Shaping a nanobody against an excisionase-family protein

The target is a DNA binding domain-containing protein of the excisionase family from Geodermatophilus, possibly just one domain of it.

Target sequence: MSSNTTTPSAAATLTRWLREREAAEVTGFASGTLRQWRHHGRGPAFHRVGRTVLYDRAELHRFVMAGRVEMAIAT

The binder is a 125-residue nanobody, numbered sequentially along its chain rather than by an antibody scheme.

Starting sequence: QVQLVESGGGSVQAGGSLRLSCAASGSTLSNYPLGWFRQAPGKEREGVAALFTKTGDTYYADSVKGRFTVSLDNAKNTVYLQMNSLKPEDTALYYCAAIRAVRGGGGDARLYFYWGQGTQVTVSA

Here is the predicted structure of the unmutated complex.
């Protein structure tokens, strides 16, 4: 067991940024689903650093917490 | 498929605590990302807490962080929201949701939400 308080900034930064496979493990969405969402301009926000795709862990949670219900807001 | 029923809402004075429950039938909750949401009168529905059940990773809105805790009881197929140090601003209709990616036409997946009917939480000053 590691102490999460020893290097909170560095540890949080490392666990904050997830490659596609790690994002799939965290969320339970398939890697192919994440890729297709990127391709179609949907899904969680992601960032490119060079050729690497990175997901912010917070954005993965925000994606599901947005509660993208077809808005029942009348216009 | 999965049906969700929230319970545990009620009236409480500021500083009090409540535990909301969301019991599921028709499917096992550990198969889904889970969330708690709330909607106050005249406001948009907002996410309060999320739980990725595959890893146990949790996330909270800043407004509730440190006061609210989400947990899952697999044996009872029930997700809970423990709400401590309640404030009048927490007054809202609270919903649980189970979330899945569903394959649509053209092979693109979309999020689909199974919602409960909600349970009212009222916090008096």
């Amino acid at each position: 067991m590691s102490s999460n308080t020893t290097t909170p900034s560095a540890a949080a930064t490392l666990t904050r940024w997830l490659r596609e496979r790690e994002a799939a493990e965290v969320t339970g969405f398939a890697s192919g689903t994440l890729r297709q969402w990127r391709h179609h301009g949907r899904g969680p926000a992601f960032h490119r650093v060079g050729r690497t795709v990175l997901y912010d862990r917070a954005e993965l949670h925000r994606f599901v917490m947005a509660g993208r219900v077809e808005m029942a807001i009348a216009t | 498929q999965v049906q969700l029923v929230e319970s545990g809402g009620g009236s409480v004075q500021a500083g009090g605590s409540l535990r909301l429950s969301c019991a599921a039938s028709g499917s096992t909750l550990s198969n889904y990302p889970l969330g708690w949401f709330r909607q106050a009168p005249g406001k948009e529905r907002e996410g309060v807490a999320a739980l990725f059940t595959k890893t146990g990773d949790t996330y909270y809105a800043d407004s509730v962080k440190g006061r609210f805790t989400v947990s899952l009881d697999n044996a009872k197929n029930t997700v809970y929201l423990q709400m401590n140090s309640l404030k009048p601003e927490d007054t809202a209709l609270y919903y649980c949701a189970a979330i899945r990616a569903v394959r649509g036409g053209g092979g693109d997946a979309r999020l689909y939400f199974y919602w409960g009917q909600g349970t009212q939480v009222t916090v008096s000053a």

The site spans helices and loops of the target, including nonpolar Val26, Phe29, Trp37, Phe63, Val64 and Met65, along with His40, Arg42, Arg57 and His61. All structures and outcomes here come from computer prediction, with no laboratory measurement behind them.

Every swap is made in the nanobody. Each design is compared with the template, the best design up to that point, which at first is the starting sequence.

1. What happens on swapping arginine 110 to glutamate and phenylalanine 113 to alanine, both in CDR3? The pair is predicted to be deleterious. In the template, Arg110 lies against the target's like-charged Arg42, and Phe113 rests on target Gly67. The new design cannot be placed reliably. Losing the ring may outweigh any relief of charge repulsion, but neither swap is tested alone.

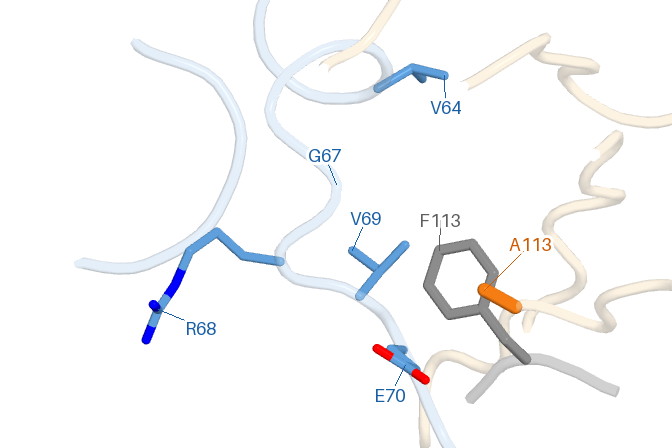
Phenylalanine 113 to alanine near target Val64, Gly67 and Val69, with the old side chain gray, the new one orange and target residues blue. Here and below, any dashes link polar atoms that lie close in one sampled model; a bond that most other predictions lack is treated as absent in the text.

2. How does phenylalanine 52 to tryptophan, in CDR2, fare? Predicted affinity decreases. Phe52 nestles among target Val26, Thr27, Leu60, His61 and Val64. Tryptophan hydrogen-bonds to the Val26 backbone and reaches Met65, but gives up Thr27 and Leu60. The nanobody also repositions, trading contacts elsewhere, which suggests that the larger ring fits awkwardly.

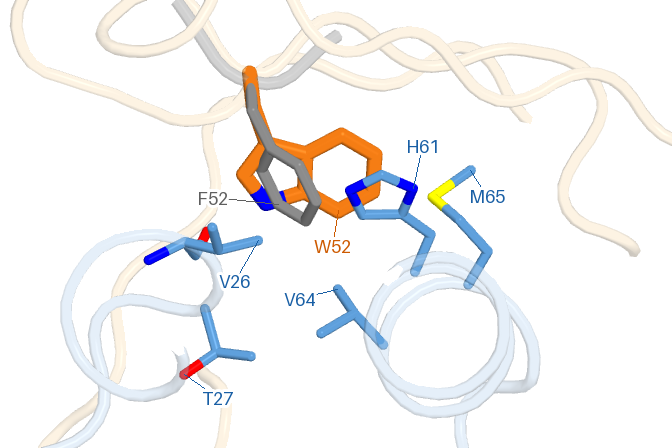
Phenylalanine 52 to tryptophan beside target Val26, His61 and Val64, with the old binder overlaid on the new pose.

3. What does glycine 107 to arginine do in CDR3? It is predicted to be neutral, and the template stays. Both residues only graze target Gln36, so the long, charged side chain apparently finds neither a partner nor an obstacle.

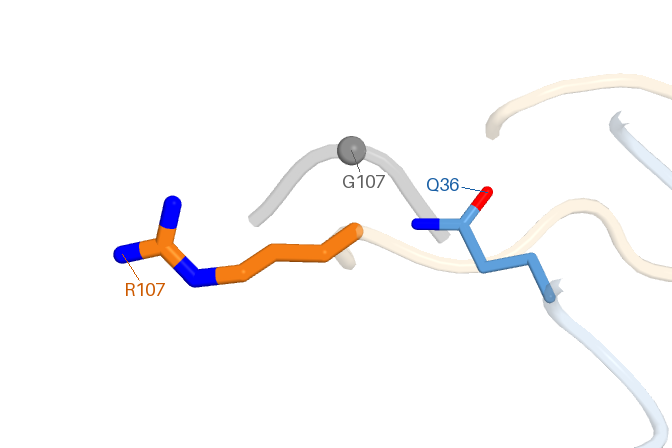
Glycine 107 to arginine near target Gln36.

4. What comes of phenylalanine 113 to tyrosine? The modelled interaction gets stronger, and this design becomes the template. Where phenylalanine leans on target Gly67, tyrosine lies against Val69 and hydrogen-bonds to the backbone of Val64. The added hydroxyl probably anchors the ring while preserving its capacity to pack.

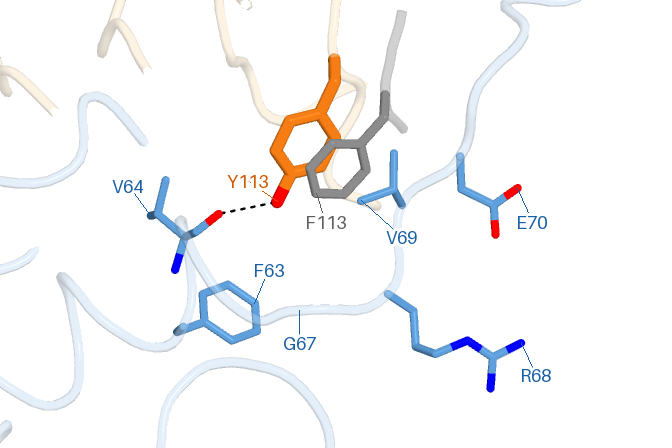
Phenylalanine 113 to tyrosine with target Val64, Gly67 and Val69.

5. How does glycine 107 to valine compare? Predicted binding is weaker. In the current template, the Gly107 backbone hydrogen-bonds to target Gln36. Valine loses that bond and touches His40 instead, and new contacts from the nanobody's Tyr59 and Asp108 do not compensate. Since arginine was tolerated in the earlier template, the trouble may be valine's branching next to the backbone rather than size.

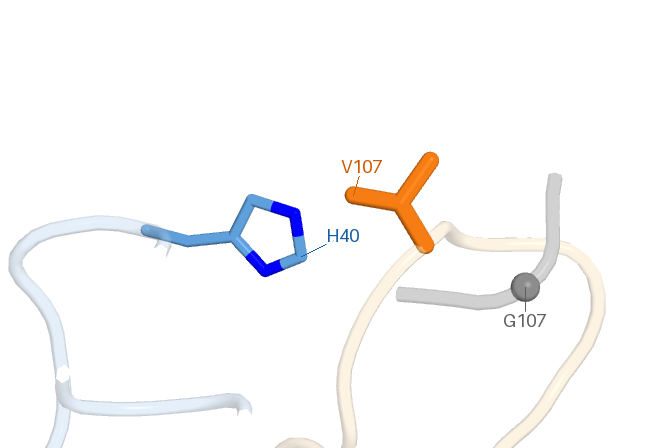
Glycine 107 to valine near target His40, with the old binder overlaid on the new pose.

6. What is the effect of aspartate 108 to glutamate in CDR3? The result is a predicted loss. Both acids lie against target Arg42 and form a salt bridge with it, so the contacts do not explain the difference.

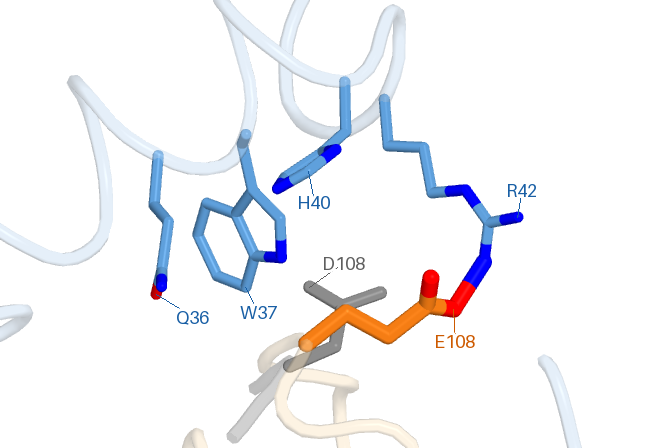
Aspartate 108 to glutamate near target Trp37, His40 and Arg42.

7. What follows from proline 33 to asparagine in CDR1, with alanine 109 to proline in CDR3? Predicted affinity decreases sharply. In the template, the nanobody's Pro33 only brushes target Thr27, while Ala109 sits against target Thr33 and Trp37 and bonds to the latter through its backbone. The design has no dependable binding geometry, and this pairing alone cannot show which swap is responsible.

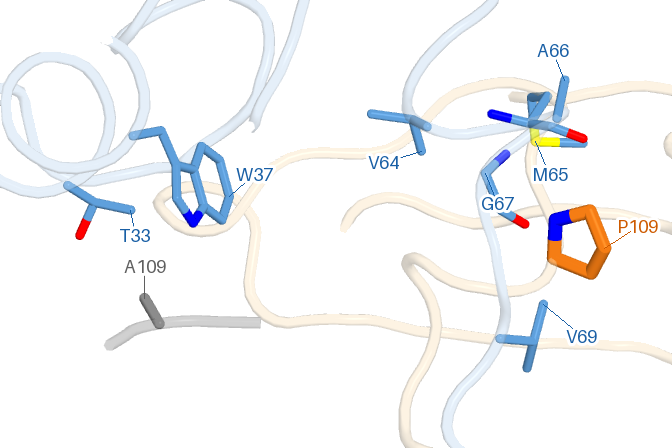
Alanine 109 to proline near target Thr33 and Trp37, with the variant overlaid on the earlier design's pose.

8. What about proline 33 to asparagine alone? It is predicted to be strongly deleterious, again with no trustworthy placement. This swap is therefore enough to account for the previous result. Proline's faint contact with target Thr27 explains little, but its rigid, nonpolar ring may help shape the nanobody's binding surface.

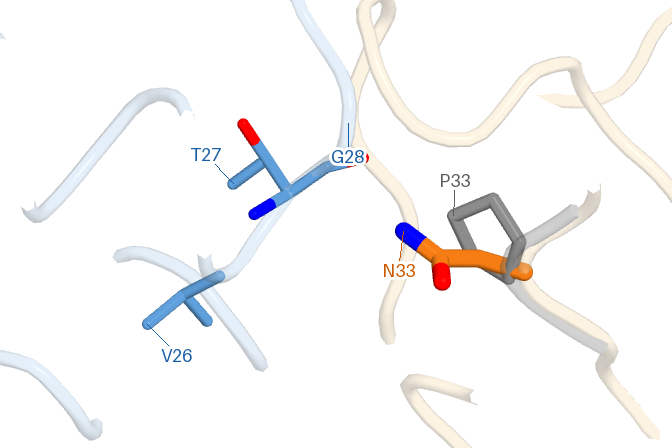
Proline 33 to asparagine near target Val26, Thr27 and Gly28, with the variant overlaid on the earlier design's pose.

9. How does alanine 109 to proline do alongside arginine 110 to tyrosine? The pair gives a predicted gain, and both swaps enter the template. Proline keeps alanine's contacts with target Thr33 and Trp37, including the backbone hydrogen bond, and adds Gln36. Tyr110 abandons arginine's salt bridge to target Glu70 and merely skims Trp37, while the nanobody's Asp108 gains a hydrogen bond to target His40. Proline may stiffen the loop in a useful shape, though the credit cannot be divided.

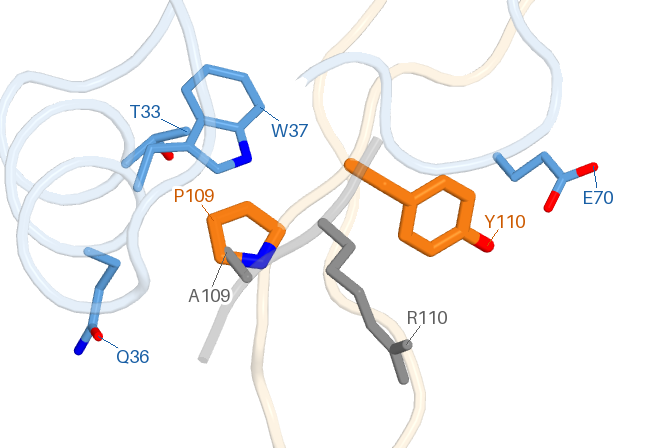
Alanine 109 to proline and arginine 110 to tyrosine, with target Thr33, Gln36, Trp37 and Glu70.

10. What results from tyrosine 59 to alanine in CDR2, with tyrosine 113 to serine? The modelled interaction gets weaker. Ala59 still meets target His61 and Met65, with less surface to offer. Ser113 loses tyrosine's hydrogen bonds to the target backbone at Val64 and Gly67, instead touching Val69 and pairing backbone to backbone with Glu70 and Ala72. The nanobody settles differently, its Phe37 and Ile99 leaving target Met65 and Val64. Either missing ring could be to blame.

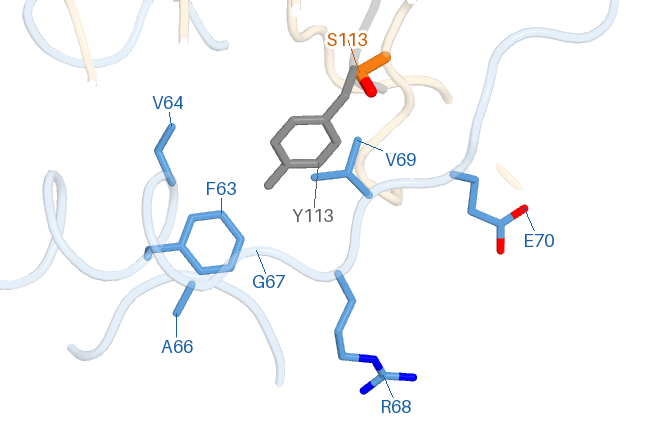
Tyrosine 113 to serine near target Val64, Gly67, Val69 and Glu70.

11. How does aspartate 108 to tyrosine turn out? Predicted affinity decreases. The ring rests against target His40 but loses aspartate's hydrogen bond to it, and added contacts from the nanobody's Pro33 and Phe52 do not make up the difference. With target Arg42 nearby, this spot may suit an acid better than an aromatic group.

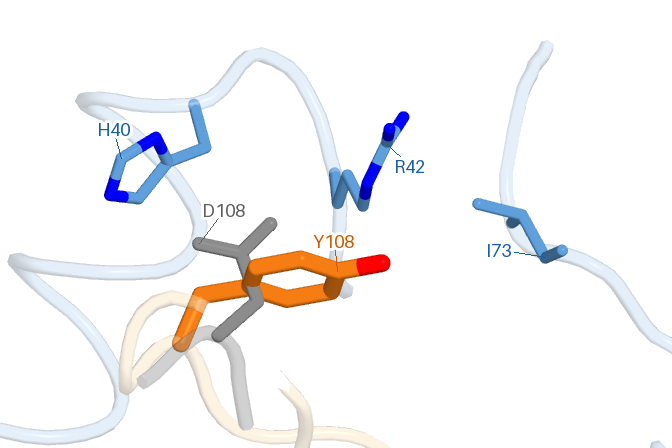
Aspartate 108 to tyrosine beside target His40 and Arg42.

12. What happens with isoleucine 99 to arginine and aspartate 108 to leucine, both in CDR3? There is a large predicted loss, and the binding arrangement becomes uncertain. In the template, Ile99 contacts target Val64 and Asp108 hydrogen-bonds to target His40. The swaps put a charge at a nonpolar contact and a hydrocarbon at a polar one, and either mismatch could be costly.

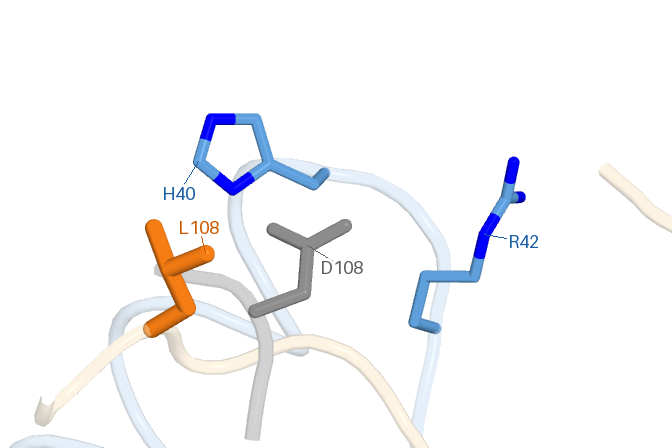
Aspartate 108 to leucine beside target His40 and Arg42.

13. What does phenylalanine 52 to serine do? Predicted binding is far weaker, with no convincing docked position. Phenylalanine covers target His61 and Val64, a surface that small, polar serine probably cannot fill. Taken with the tryptophan result, this suggests that the position needs a ring of about phenylalanine's size.

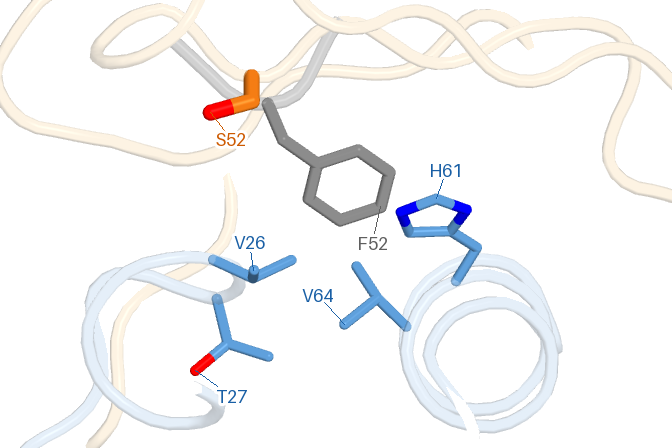
Phenylalanine 52 to serine near target Val26, His61 and Val64, with the variant overlaid on the earlier design's pose.

14. What comes of arginine 100 to glycine and tyrosine 110 to glutamate, both in CDR3? The pair is predicted to be strongly deleterious. Before and after, position 100 only grazes target Phe29, and position 110 target Trp37, so direct contacts explain little. Elsewhere, the nanobody's Pro33 and Phe52 gain contacts, but its Thr55 leaves target Glu25 and its Asp57 loses a hydrogen bond to target His61. Altered loop flexibility or charge may be the cause.

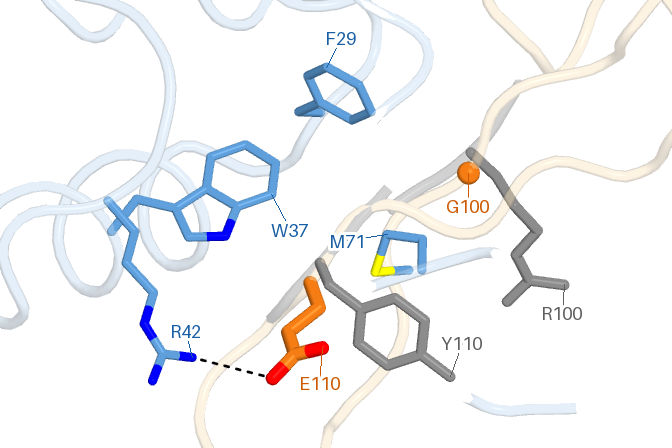
Arginine 100 to glycine and tyrosine 110 to glutamate, with target Phe29, Trp37 and Arg42.

15. How do proline 33 to leucine and proline 109 to asparagine fare together? Predicted affinity decreases. Leu33 sits against target Thr27, Phe29 and Val64, a surface that proline scarcely reaches. Asn109 gains hydrogen bonds to target Thr33 and Gln36 and keeps the backbone bond to Trp37, but no longer packs against that ring. The nanobody's Asp108 also loses its bond to target His40. The new contacts may not repay the lost rigidity, though neither swap is isolated.

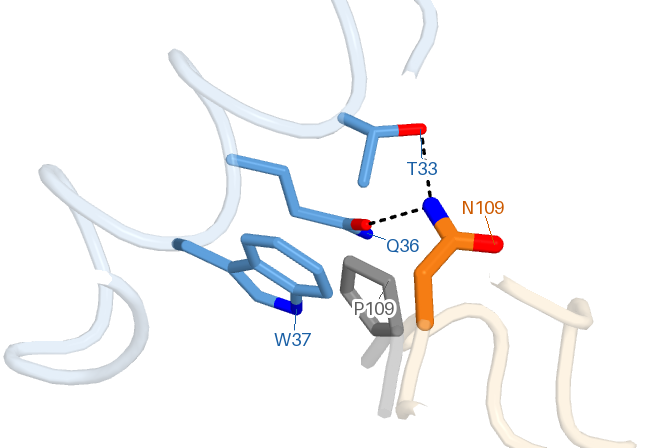
Proline 109 to asparagine with target Thr33, Gln36 and Trp37.

16. What is the effect of threonine 53 to proline in CDR2, with aspartate 108 to glutamate? The combination is predicted to be beneficial and becomes the template. Neither residue at position 53 has a lasting contact with the target. Glu108 trades aspartate's hydrogen bond to target His40 for packing against it and a salt bridge with Arg42. The nanobody's Pro33 and Trp115 also gain contacts with target Phe29 and Met71, respectively. Glutamate alone gave a predicted loss in design 6, so either the since-altered CDR3 suits it better or Pro53 supplies the gain, perhaps by stiffening CDR2.

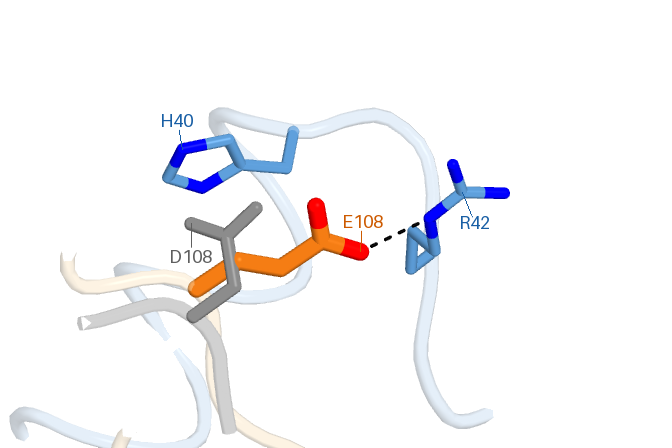
Aspartate 108 to glutamate beside target His40 and Arg42.

17. What follows from alanine 50 to phenylalanine and tyrosine 59 to serine, both in CDR2? The modelled interaction gets much weaker. Phe50 keeps alanine's contact with target Met65 and adds Val64, while Ser59 hydrogen-bonds to target His61 but loses tyrosine's contact with Met65. The nanobody moves, its Thr55 and Trp115 parting from target Glu25 and Met71. Crowding at position 50, the missing ring at 59, or both may be responsible.

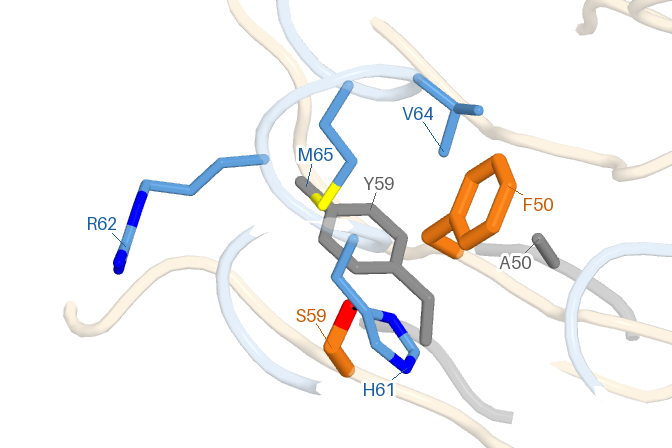
Alanine 50 to phenylalanine and tyrosine 59 to serine, with target His61, Arg62, Val64 and Met65.

The best design overall is design 16, which carries Pro53, Glu108, Pro109, Tyr110 and Tyr113. Its predicted binding is far stronger than that of the starting nanobody, and its interface is modelled with confidence.

Final sequence: QVQLVESGGGSVQAGGSLRLSCAASGSTLSNYPLGWFRQAPGKEREGVAALFPKTGDTYYADSVKGRFTVSLDNAKNTVYLQMNSLKPEDTALYYCAAIRAVRGGGGEPYLYYYWGQGTQVTVSA

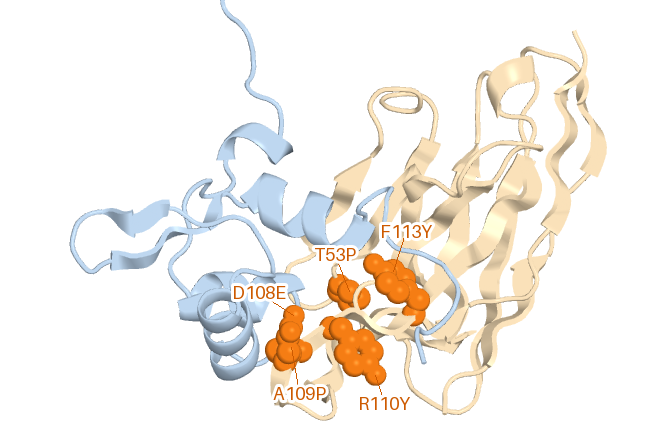
The whole final complex, with the target pale blue, the binder pale orange and side chains that differ from the start as orange spheres.

For this target, the predictions favor a nonpolar core with well-placed polar contacts around it. The clearest preferences are for the nanobody's Phe52 against target His61 and Val64, Tyr113 bonded to the target's Val64 backbone, and Pro33 beside target Phe29. Paired swaps give less certain support to a small residue at 50, an aromatic at 59 and a nonpolar one at 99, all around target Val64 and Met65, and to proline at 109 against target Trp37.

The predictions also favor an acid at 108 facing target His40 and Arg42, with the better length possibly depending on the rest of the nanobody. Pro53 and Tyr110 belong to beneficial pairs, but their own contributions are unknown. The nanobody's Leu111, against target Phe29, Trp37 and Phe63, and its Asp57, salt-bridged to target Arg57, persist from start to finish without being tested.

The predictions argue against asparagine at 33, tryptophan or serine at 52, valine at 107 and tyrosine at 108. More tentatively, they discourage removing the rings at 59 and 113, adding bulk at 50, or placing arginine at 99, glycine at 100 or glutamate at 110. New contacts alone are a poor guide, since several designs gain them while predicted affinity falls.